The target was UPF0201 protein Saci_1285 from Sulfolobus acidocaldarius.

Target sequence: MTRVIVEAVVKPSEDKDKVINAIRNFFDFDKIREEEHGMEKLLIAESNSLTSLLKLHRLLREQRILDAARKYLMKSIVGSRITFMLNKQVAAIGKLSFIDKEHESPLGPIKVTIDYKDPVIVVDWLTPKTAKGVPLWENAIPPEE

Starting antibody Fv, numbered sequentially along each chain: VH: QVQLQESGPGLVKPSETLSLTCTVSGFSINDGDWHWVRQAPGKGLEWLGVILGNGYARYNTPFTSRLTISVDTSKNQFSLKLSSVTAADTAVYYCARDDDYDDIHWGQGTLVTVSS VL: EIVLTQSPDFQSVTPKEKVTITCRASQSVNAPVHWYQQKPDQSPKLLIKHNSILESGIPSRFSGSGSGTDFTLTINSLEAEDAATYYCQQDYYLRWTFGQGTKLEIK

Predicted complex (target, then binder):
């Protein structure tokens, strides 16, 4: 079953609404909740549709980062799940920066989890192969599961 | 220039496992999509499956129960195992690369005969 | 499941003539179609990718067109070396489907 989950920590020094806006810059979630984790809060935004990622799809092309993003996404596939991280401060200004280690985002990363039966289809949709940064072919949004 | 070379036994007995290896030179196995295709004598091309460098594989529906494709990144090779073969599996077997620009490069093919 | 049906199965053609080979998909999935040439005892050779893009090193007499369910390979002025079997192939999310083939012979 298709599911997209985006998580971000809100540090005590941070404005929760700004962290929510950073998520909303690339993810059209249906639900958002928070959990208390000691002095911090964890935001958990959810959707059960890949249409929630249409902003991400557009931003990847506008920033011309498809080749780099594809490498991150392909290596992050485990079973039916894709998991990757974005720099939270970069997302807050409406841009994407893929990171490998949590400390690359000083106030914690944004973690994205995508569940789809055949995750390579989602990667090929978001980040198709390119020539000189331009997609060789644009795939339709993957079919509903 | 990319070169793909199929290798393995040319004769396999019925009910046994057909095993082939494709050796890749000129590029890393991590750069491309790696396909197996076969062609029975006098027949058309039949896609068997694909594997990516990270081990993600897809199989043509009729072969899902008998076919395994694997990758060995240290040897720059990918392999095919087809179990429980019959005479219907007699074919020329090709490996092929779909590269980053969707240019398709084929090996020369190797004939595998399934016979007692 | 997508089936690609080529037409004709076989054609005997006079040199210098225009040849048209069609490939029809059983349903439209907005996926690219590629065309291959295969001569006896040889591996397939990519001619056209993504419906209409001519592969490097392929003569300009070859062209491809089409979208949806209907795709066409055209050879504008057939040469003797073009006698071969031609295949269309659709790539739908890393799943390949081949047409049954079209054999061209020279009269």
């Amino acid at each position: 079953m298709t599911r997209v989950i985006v998580e971000a920590v809100v540090k005590p020094s941070e404005d929760k609404d700004k962290v929510i806006n950073a998520i909303r810059n690339f993810f059209d979630f249906d639900k958002i909740r928070e959990e208390e984790h000691g002095m911090e809060k964890l935001l958990i935004a959810e959707s059960n549709s890949l249409t929630s990622l249409l902003k991400l799809h557009r931003l990847l092309r506008e920033q011309r980062i498809l080749d780099a993003a594809r490498k991150y996404l392909m290596k992050s596939i485990v079973g039916s799940r894709i998991t990757f991280m974005l720099n939270k401060q970069v997302a807050a200004i409406g841009k994407l920066s893929f990171i490998d280690k949590e400390h690359e985002s000083p106030l914690g990363p944004i973690k994205v989890t995508i569940d789809y039966k055949d995750p390579v289809i989602v990667v090929d949709w978001l980040t198709p192969k390119t020539a000189k940064g331009v997609p060789l072919w644009e795939n339709a949004i993957p079919p509903e599961e | 220039q990319v070169q793909l070379q199929e290798s393995g036994p040319g004769l396999v007995k019925p009910s046994e496992t057909l095993s082939l290896t494709c050796t890749v030179s000129g590029f890393s196995i991590n750069d491309g999509d790696w396909h197996w295709v076969r062609q029975a004598p006098g027949k058309g091309l039949e896609w068997l499956g694909v594997i990516l460098g990270n081990g993600y594989a897809r199989y043509n529906t009729p072969f899902t129960s008998r076919l395994t494709i694997s990758v060995d990144t240290s040897k720059n090779q990918f392999s095919l195992k087809l179990s429980s073969v019959t005479a219907a599996d007699t074919a020329v077997y090709y490996c092929a690369r779909d590269d980053d620009y969707d240019d398709i490069h084929w090996g020369q093919g190797t004939l595998v005969t399934v016979s007692s | 499941e997508i089936v690609l049906t080529q037409s004709p199965d076989f054609q005997s053609v006079t040199p210098k003539e225009k040849v048209t080979i069609t490939c029809r998909a059983s349903q439209s999935v907005n996926a690219p179609v590629h065309w291959y040439q295969q001569k006896p005892d040889q591996s397939p050779k990519l001619l056209i990718k993504h419906n209409s893009i001519l592969e490097s090193g392929i003569p300009s007499r070859f062209s491809g067109s089409g979208s949806g369910t209907d795709f066409t390979l055209t050879i504008n002025s057939l040469e003797a070396e073009d006698a071969a079997t031609y295949y269309c192939q659709q790539d739908y999310y890393l799943r390949w489907t081949f047409g049954q083939g079209t054999k061209l012979e020279i009269k």

Every structure and binding outcome described here was computed, not measured.

The first candidate combined heavy-chain D33E with light-chain N51W/L94F, and the model rated it probably less likely to bind. Glu33 kept the salt bridge to target Lys129, Trp51 stayed against target Trp137, and Phe94 reached beyond target Val120 to Met74 and Asp124. Contacts elsewhere were both gained and lost, leaving no clear cause. The starting design remained the parent sequence.

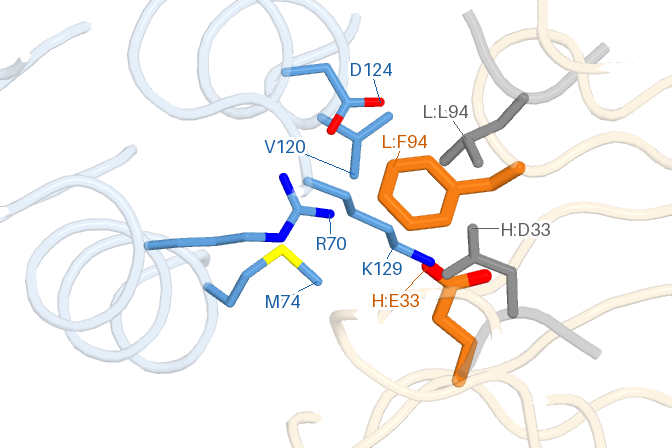
Light-chain L94F and heavy-chain D33E, with old side chains gray, new ones orange, and target residues including Met74, Val120 and Lys129 blue. Each close-up shows one of several predicted models, with close polar atoms joined by dashes; the description keeps to bonds found in a majority of the models.

Heavy-chain A57T/D102Y with light-chain N51D was far less likely to bind, by the model. Ala57 had made no lasting contact, whereas Asp102 in CDR-H3 had paired with target Lys129 and Asn51 had rested on target Trp137. No reliable complex emerged, so the lost charge pair was only a possible explanation.

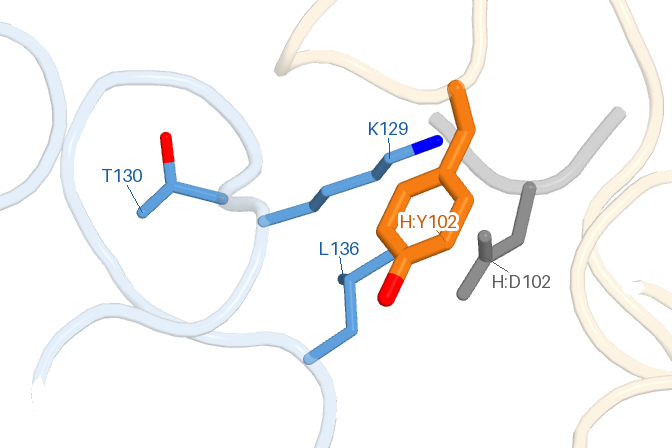
Heavy-chain D102Y beside target Lys129, Thr130 and Leu136.

Predicted binding became far less likely with heavy-chain N54Y/R58Y and light-chain N30V. In CDR-H2, Asn54 had hydrogen-bonded to the backbone of target Met74 and Arg58 had paired with target Asp118. The backbone of light-chain Asn30 had bonded to target Trp137. The candidate could not be placed with confidence, and the three effects could not be separated.

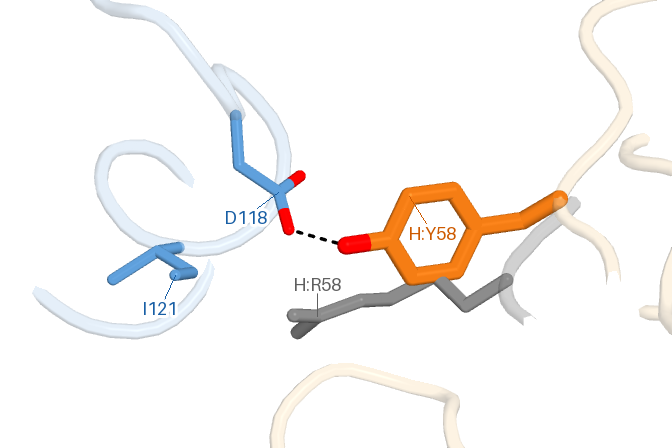
Heavy-chain R58Y near target Asp118 and Ile121.

Heavy-chain R58P with light-chain H50L/Y93W also made binding far less likely in the model. The original residues had met target Asp118, Trp137 and the patch around Ile121, respectively. Proline may have strained the backbone, or tryptophan crowded CDR-L3, but there was no dependable structure to check.

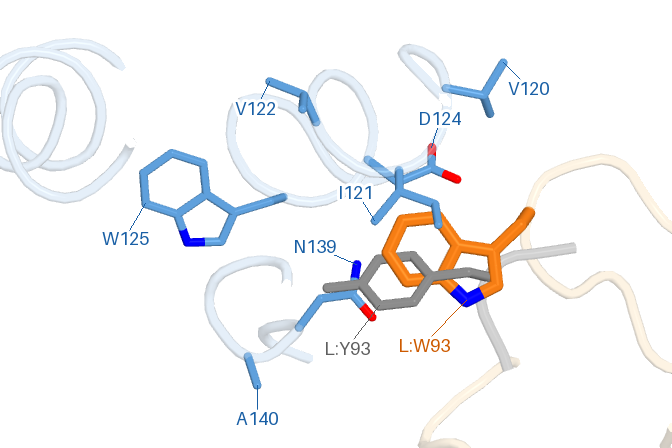
Light-chain Y93W among target Ile121, Asp124, Asn139 and Ala140.

A candidate carrying heavy-chain D100N and light-chain A31M/L94Y was predicted to be far less likely to bind. Asp100 and Ala31 had only grazed the target, while Leu94 in CDR-L3 had packed against target Val120. A larger, more polar tyrosine might have suited that hydrophobic spot poorly, although the new arrangement was too uncertain to tell.

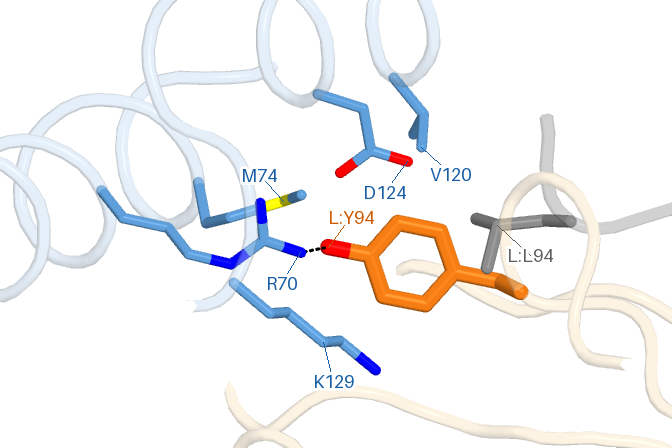
Light-chain L94Y with target Met74, Val120 and Asp124.

Heavy-chain R58M alone left the modelled likelihood of binding about the same. Methionine gave up the salt bridge to target Asp118 without finding another partner, and light-chain Leu94 lost its contact with target Val120. The bridge therefore appeared dispensable, though the replacement was not kept.

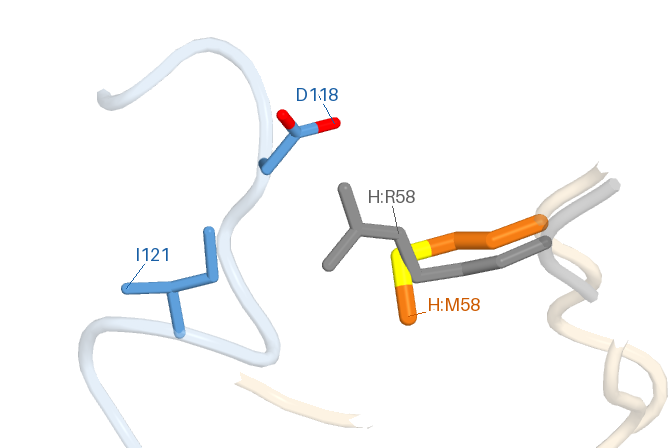
Heavy-chain R58M beside target Asp118 and Ile121.

The model judged heavy-chain Y56V/D102Q with light-chain N30T far less likely to bind. Tyr56 had hydrogen-bonded to target Asp118 and covered Val120, Asp102 had paired with target Lys129, and Asn30 had made a backbone bond to target Trp137. Valine's shorter reach and glutamine's lack of charge were plausible causes, but no trustworthy pose was obtained.

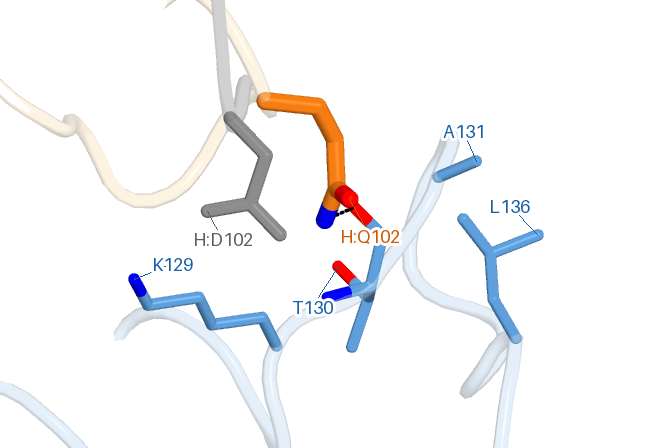
Heavy-chain D102Q near target Lys129 and Leu136, with the old binder laid onto the new pose.

With light-chain N51I, binding was predicted to be about as likely as before. Isoleucine lay against target Trp137 just as asparagine had, so a more hydrophobic side chain at this CDR-L2 position brought no evident benefit. The parent sequence was retained.

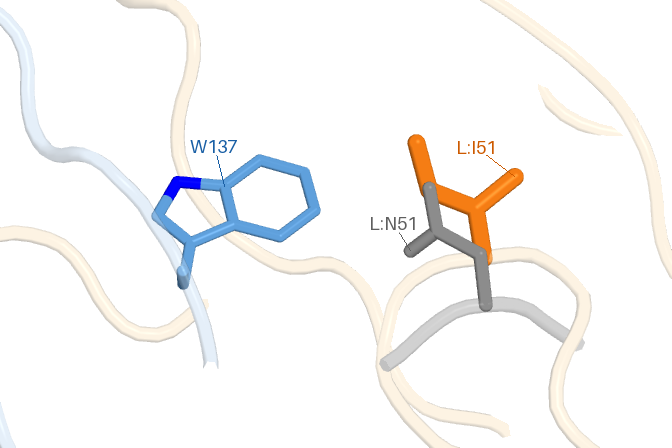
Light-chain N51I next to target Trp137.

Heavy-chain D33E on its own made little difference to the computed likelihood of binding and was not adopted. The longer acid in CDR-H1 still paired with target Lys129, but the antibody shifted. CDR-H2 gained contacts with target Lys75 and Ile77, while the heavy chain lost hydrogen bonds to target Asp118 and Lys129 and packing on Ala131. These changes may have offset one another.

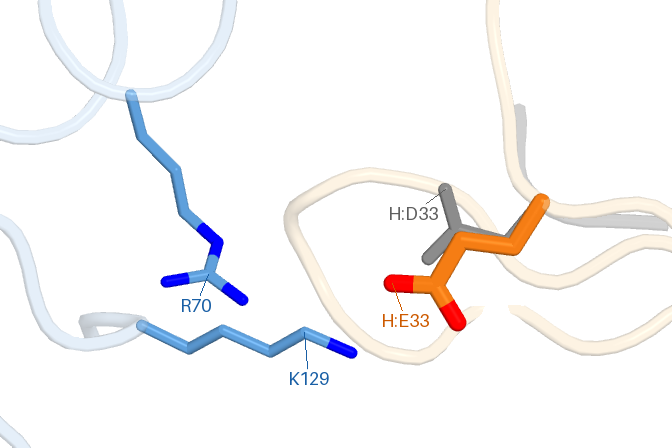
Heavy-chain D33E near target Arg70 and Lys129, with the old binder superimposed on the new pose.

Heavy-chain D33I was less likely to bind, by the model. Isoleucine could form no salt bridge and merely brushed target Met74 and Lys129. Because the surrounding changes resembled those seen with glutamate, the comparison suggested that the negative charge was useful in this parent sequence.

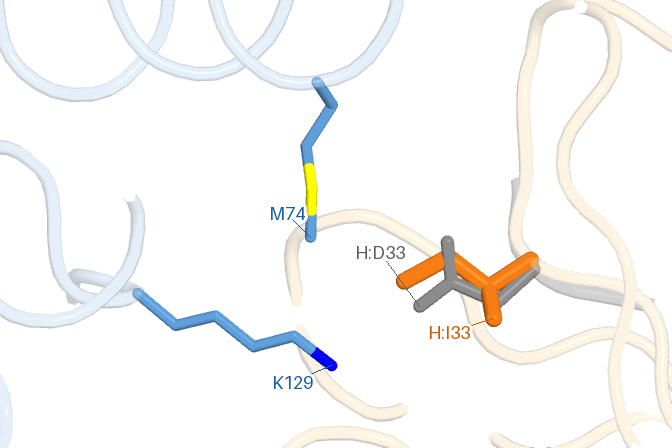
Heavy-chain D33I near target Met74 and Lys129, with the old binder overlaid on the new pose.

Light-chain Y93H was more likely to bind, by the model, and became the parent sequence. Tyrosine in CDR-L3 had packed against target Ile121, Asp124 and Asn139 and bonded to the backbone of Ala140. Histidine kept the packing on target Ile121 and Asp124 and added a hydrogen bond to the latter. The antibody also shifted, so that heavy-chain Tyr56 met target Ile77 and lost its bond to Asp118. The smaller ring may have allowed a better overall fit.

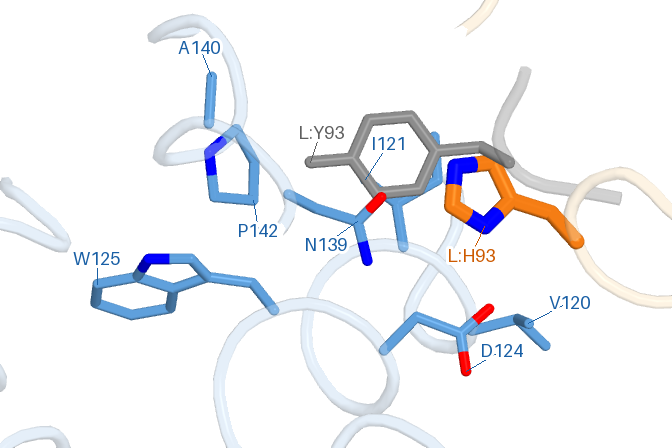
Light-chain Y93H among target Ile121, Asp124, Asn139 and Ala140.

Heavy-chain D98L/Y101R with light-chain I53T made predicted binding far more likely, and all three replacements were carried forward. In CDR-H3, Leu98 gave up a salt bridge to target Lys129, and Arg101 lost the hydrogen bond and packing that tyrosine had by then made with target Asp67. Light-chain position 53 had no stable contact before or after. The contacts did not explain the gain. Reducing the negative charge of a very acidic loop might have helped, but no replacement was tested alone.

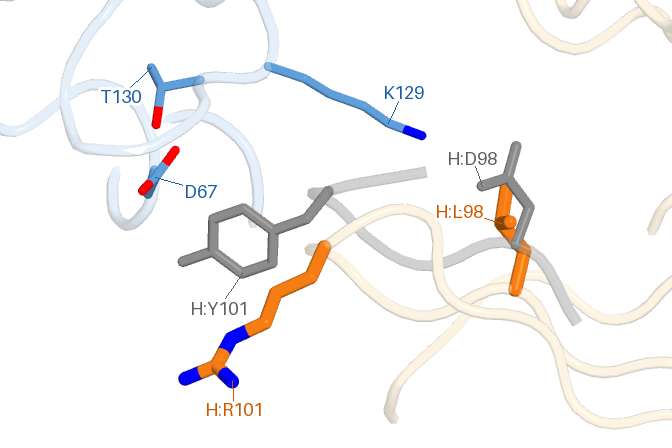
Heavy-chain D98L/Y101R with target Asp67, Lys129 and Thr130.

Heavy-chain Y56H lowered the modelled likelihood of binding and was set aside. Tyrosine in CDR-H2 had spanned target Ile77 and Val120, whereas histidine reached only Ile77. The smaller, more polar ring probably covered this hydrophobic pair less well, and a new salt bridge from heavy-chain Asp31 to target Lys75 evidently did not compensate.

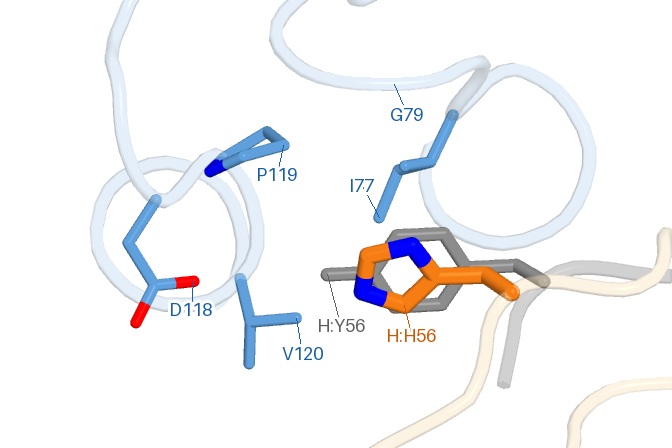
Heavy-chain Y56H beside target Ile77, Asp118 and Val120.

Heavy-chain D100E/D102Y with light-chain N30Y was computed to be far less likely to bind. Glu100 lost the salt bridge that aspartate had formed with target Lys71. Tyr102 packed against target Lys129, Leu136 and Trp137 but could not pair with the lysine's charge, while light-chain Tyr30 turned a glancing contact with Trp137 into packing and a backbone bond. The original CDR-H3 charge pairs seemed hard to replace, even though other antibody acids engaged target Lys129.

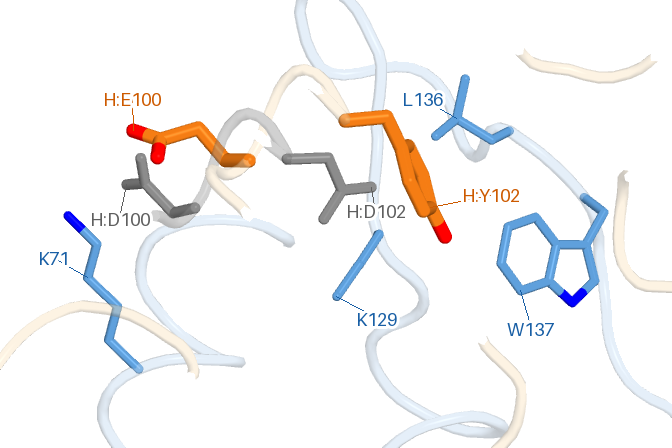
Heavy-chain D100E/D102Y with target Lys71, Lys129, Leu136 and Trp137.

For heavy-chain Y56L with light-chain N30W/H50F, the model again found binding far less likely. Leu56 held target Ile77 but lost Val120, as histidine had. Trp30 remained peripheral, and Phe50 preserved the packing on target Leu136. Heavy-chain Asn54 and light-chain Leu94 also lost contact with target Met74, so poorer coverage of the hydrophobic patch was a reasonable inference.

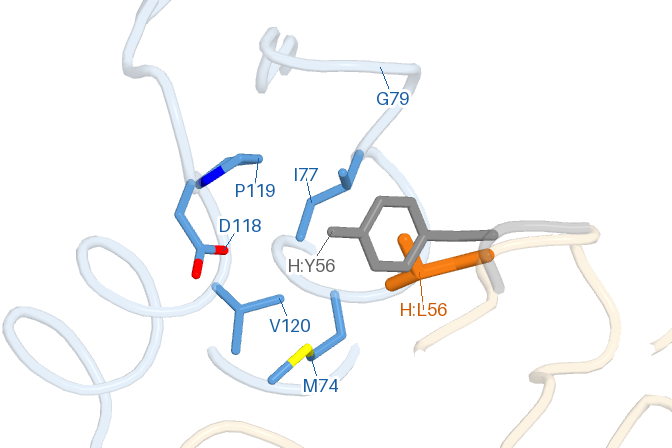
Heavy-chain Y56L near target Met74, Ile77 and Val120.

Heavy-chain Y56F/D100Q with light-chain L94A sharply reduced the predicted likelihood of binding. The replacements removed the hydroxyl from the ring over target Ile77 and Val120, neutralized the partner of target Lys71, and shortened the side chain against target Met74 and Val120. Without a credible pose, none could be singled out.

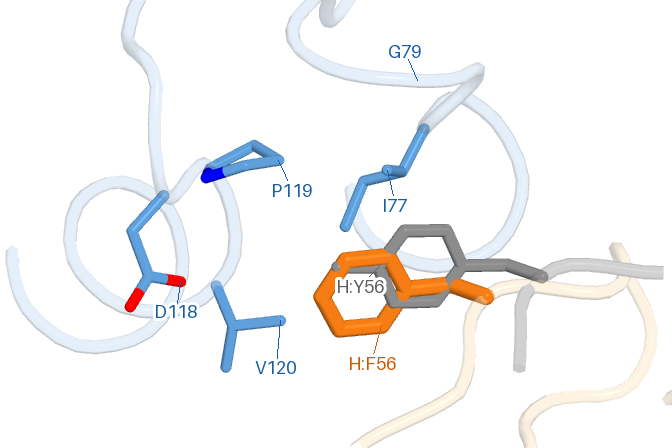
Heavy-chain Y56F with target Ile77, Asp118 and Val120.

Heavy-chain D33Y/L98N/R101Y was more likely to bind in the model and became the parent sequence. Asp33 had by now lost its steady contact, and tyrosine there packed against target Met74, which may explain why the acid could be spared here. Asn98, like leucine, scarcely met target Lys129. The restored Tyr101 regained its packing and hydrogen bond with target Asp67, and heavy-chain Asp100 switched its salt bridge from target Lys71 to Arg70. Either tyrosine could have contributed, but the gain belonged to the set.

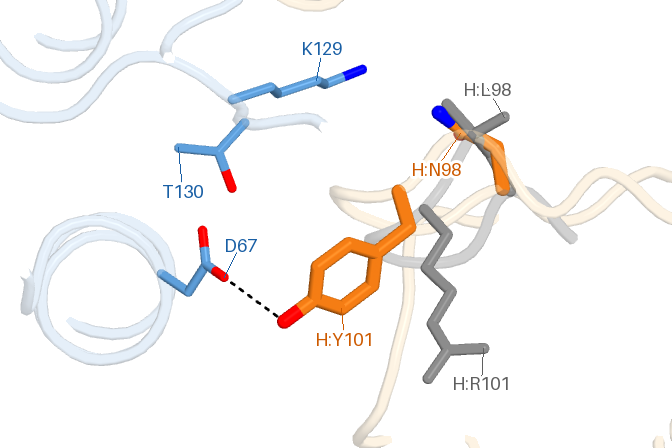
Heavy-chain L98N/R101Y beside target Asp67, Lys129 and Thr130.

Light-chain N30G was about as likely to bind as the parent sequence, by the model, and was not kept. Glycine in CDR-L1 lost the hydrogen bond to target Asn139, while light-chain Pro32 moved from target Trp137 to Leu136 and Tyr92 of the same chain took up Trp137. This edge of the interface appeared able to rearrange at little cost.

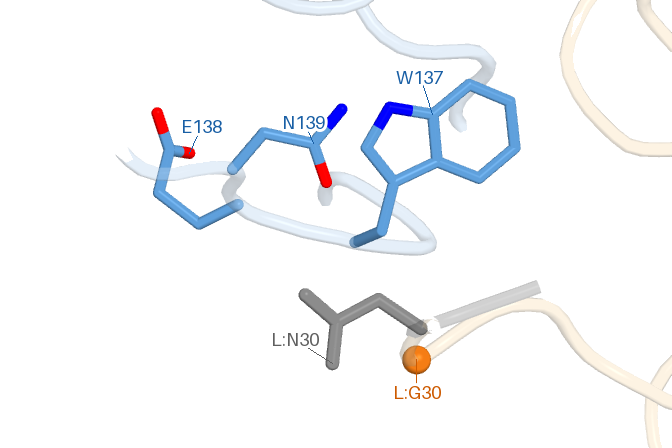
Light-chain N30G near target Trp137, Glu138 and Asn139.

Light-chain H93F left the predicted likelihood of binding essentially unchanged, so histidine stayed. Phenylalanine packed against target Ile121 and Asp124 without histidine's hydrogen bond. This suggested that histidine's earlier advantage owed more to a ring shorter than tyrosine's side chain than to that bond.

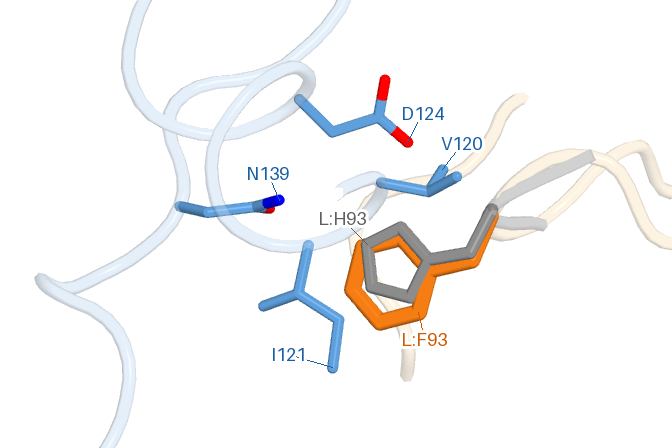
Light-chain H93F among target Val120, Ile121, Asp124 and Asn139.

The best design overall carried heavy-chain D33Y/D98N and light-chain I53T/Y93H. By the model, it was far more likely to bind than the starting design, and its interface was predicted with confidence.

Final sequence: VH: QVQLQESGPGLVKPSETLSLTCTVSGFSINDGYWHWVRQAPGKGLEWLGVILGNGYARYNTPFTSRLTISVDTSKNQFSLKLSSVTAADTAVYYCARNDDYDDIHWGQGTLVTVSS VL: EIVLTQSPDFQSVTPKEKVTITCRASQSVNAPVHWYQQKPDQSPKLLIKHNSTLESGIPSRFSGSGSGTDFTLTINSLEAEDAATYYCQQDYHLRWTFGQGTKLEIK

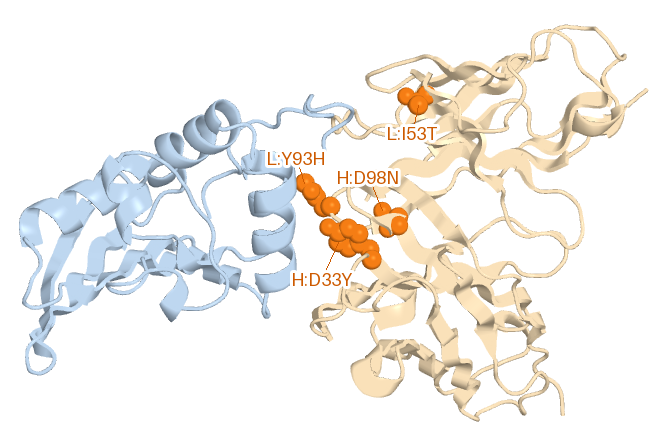
The whole final complex, with the target pale blue, the antibody pale orange and side chains that differ from the start as orange spheres.

The predictions favored a binder that covered target Met74, Ile77 and Val120 with aromatic and aliphatic side chains, here heavy-chain Tyr33, Leu52 and Tyr56 and light-chain Leu94. They also favored a compact ring, histidine or phenylalanine, at light-chain position 93 against target Ile121 and Asp124. Polar partners surrounded this patch in the best design: heavy-chain Asp102 and light-chain Asp91 for target Lys129, heavy-chain Asp100 for target Arg70, heavy-chain Tyr101 for target Asp67, and heavy-chain Asn54 for the target backbone at Lys75 and Ile77. Light-chain Pro32 and His50 covered target Trp137 and Leu136.

Not every polar contact was needed, since the model tolerated heavy-chain R58M, light-chain N30G and, in combination, a neutral heavy-chain position 98. It disfavored histidine at heavy-chain position 56, and isoleucine at heavy-chain position 33 while the acid there still paired with target Lys129. On the weaker evidence of combined replacements, the predictions also argued against other departures from heavy-chain Tyr56 and against replacing heavy-chain Asp100, heavy-chain Asp102 or light-chain Leu94.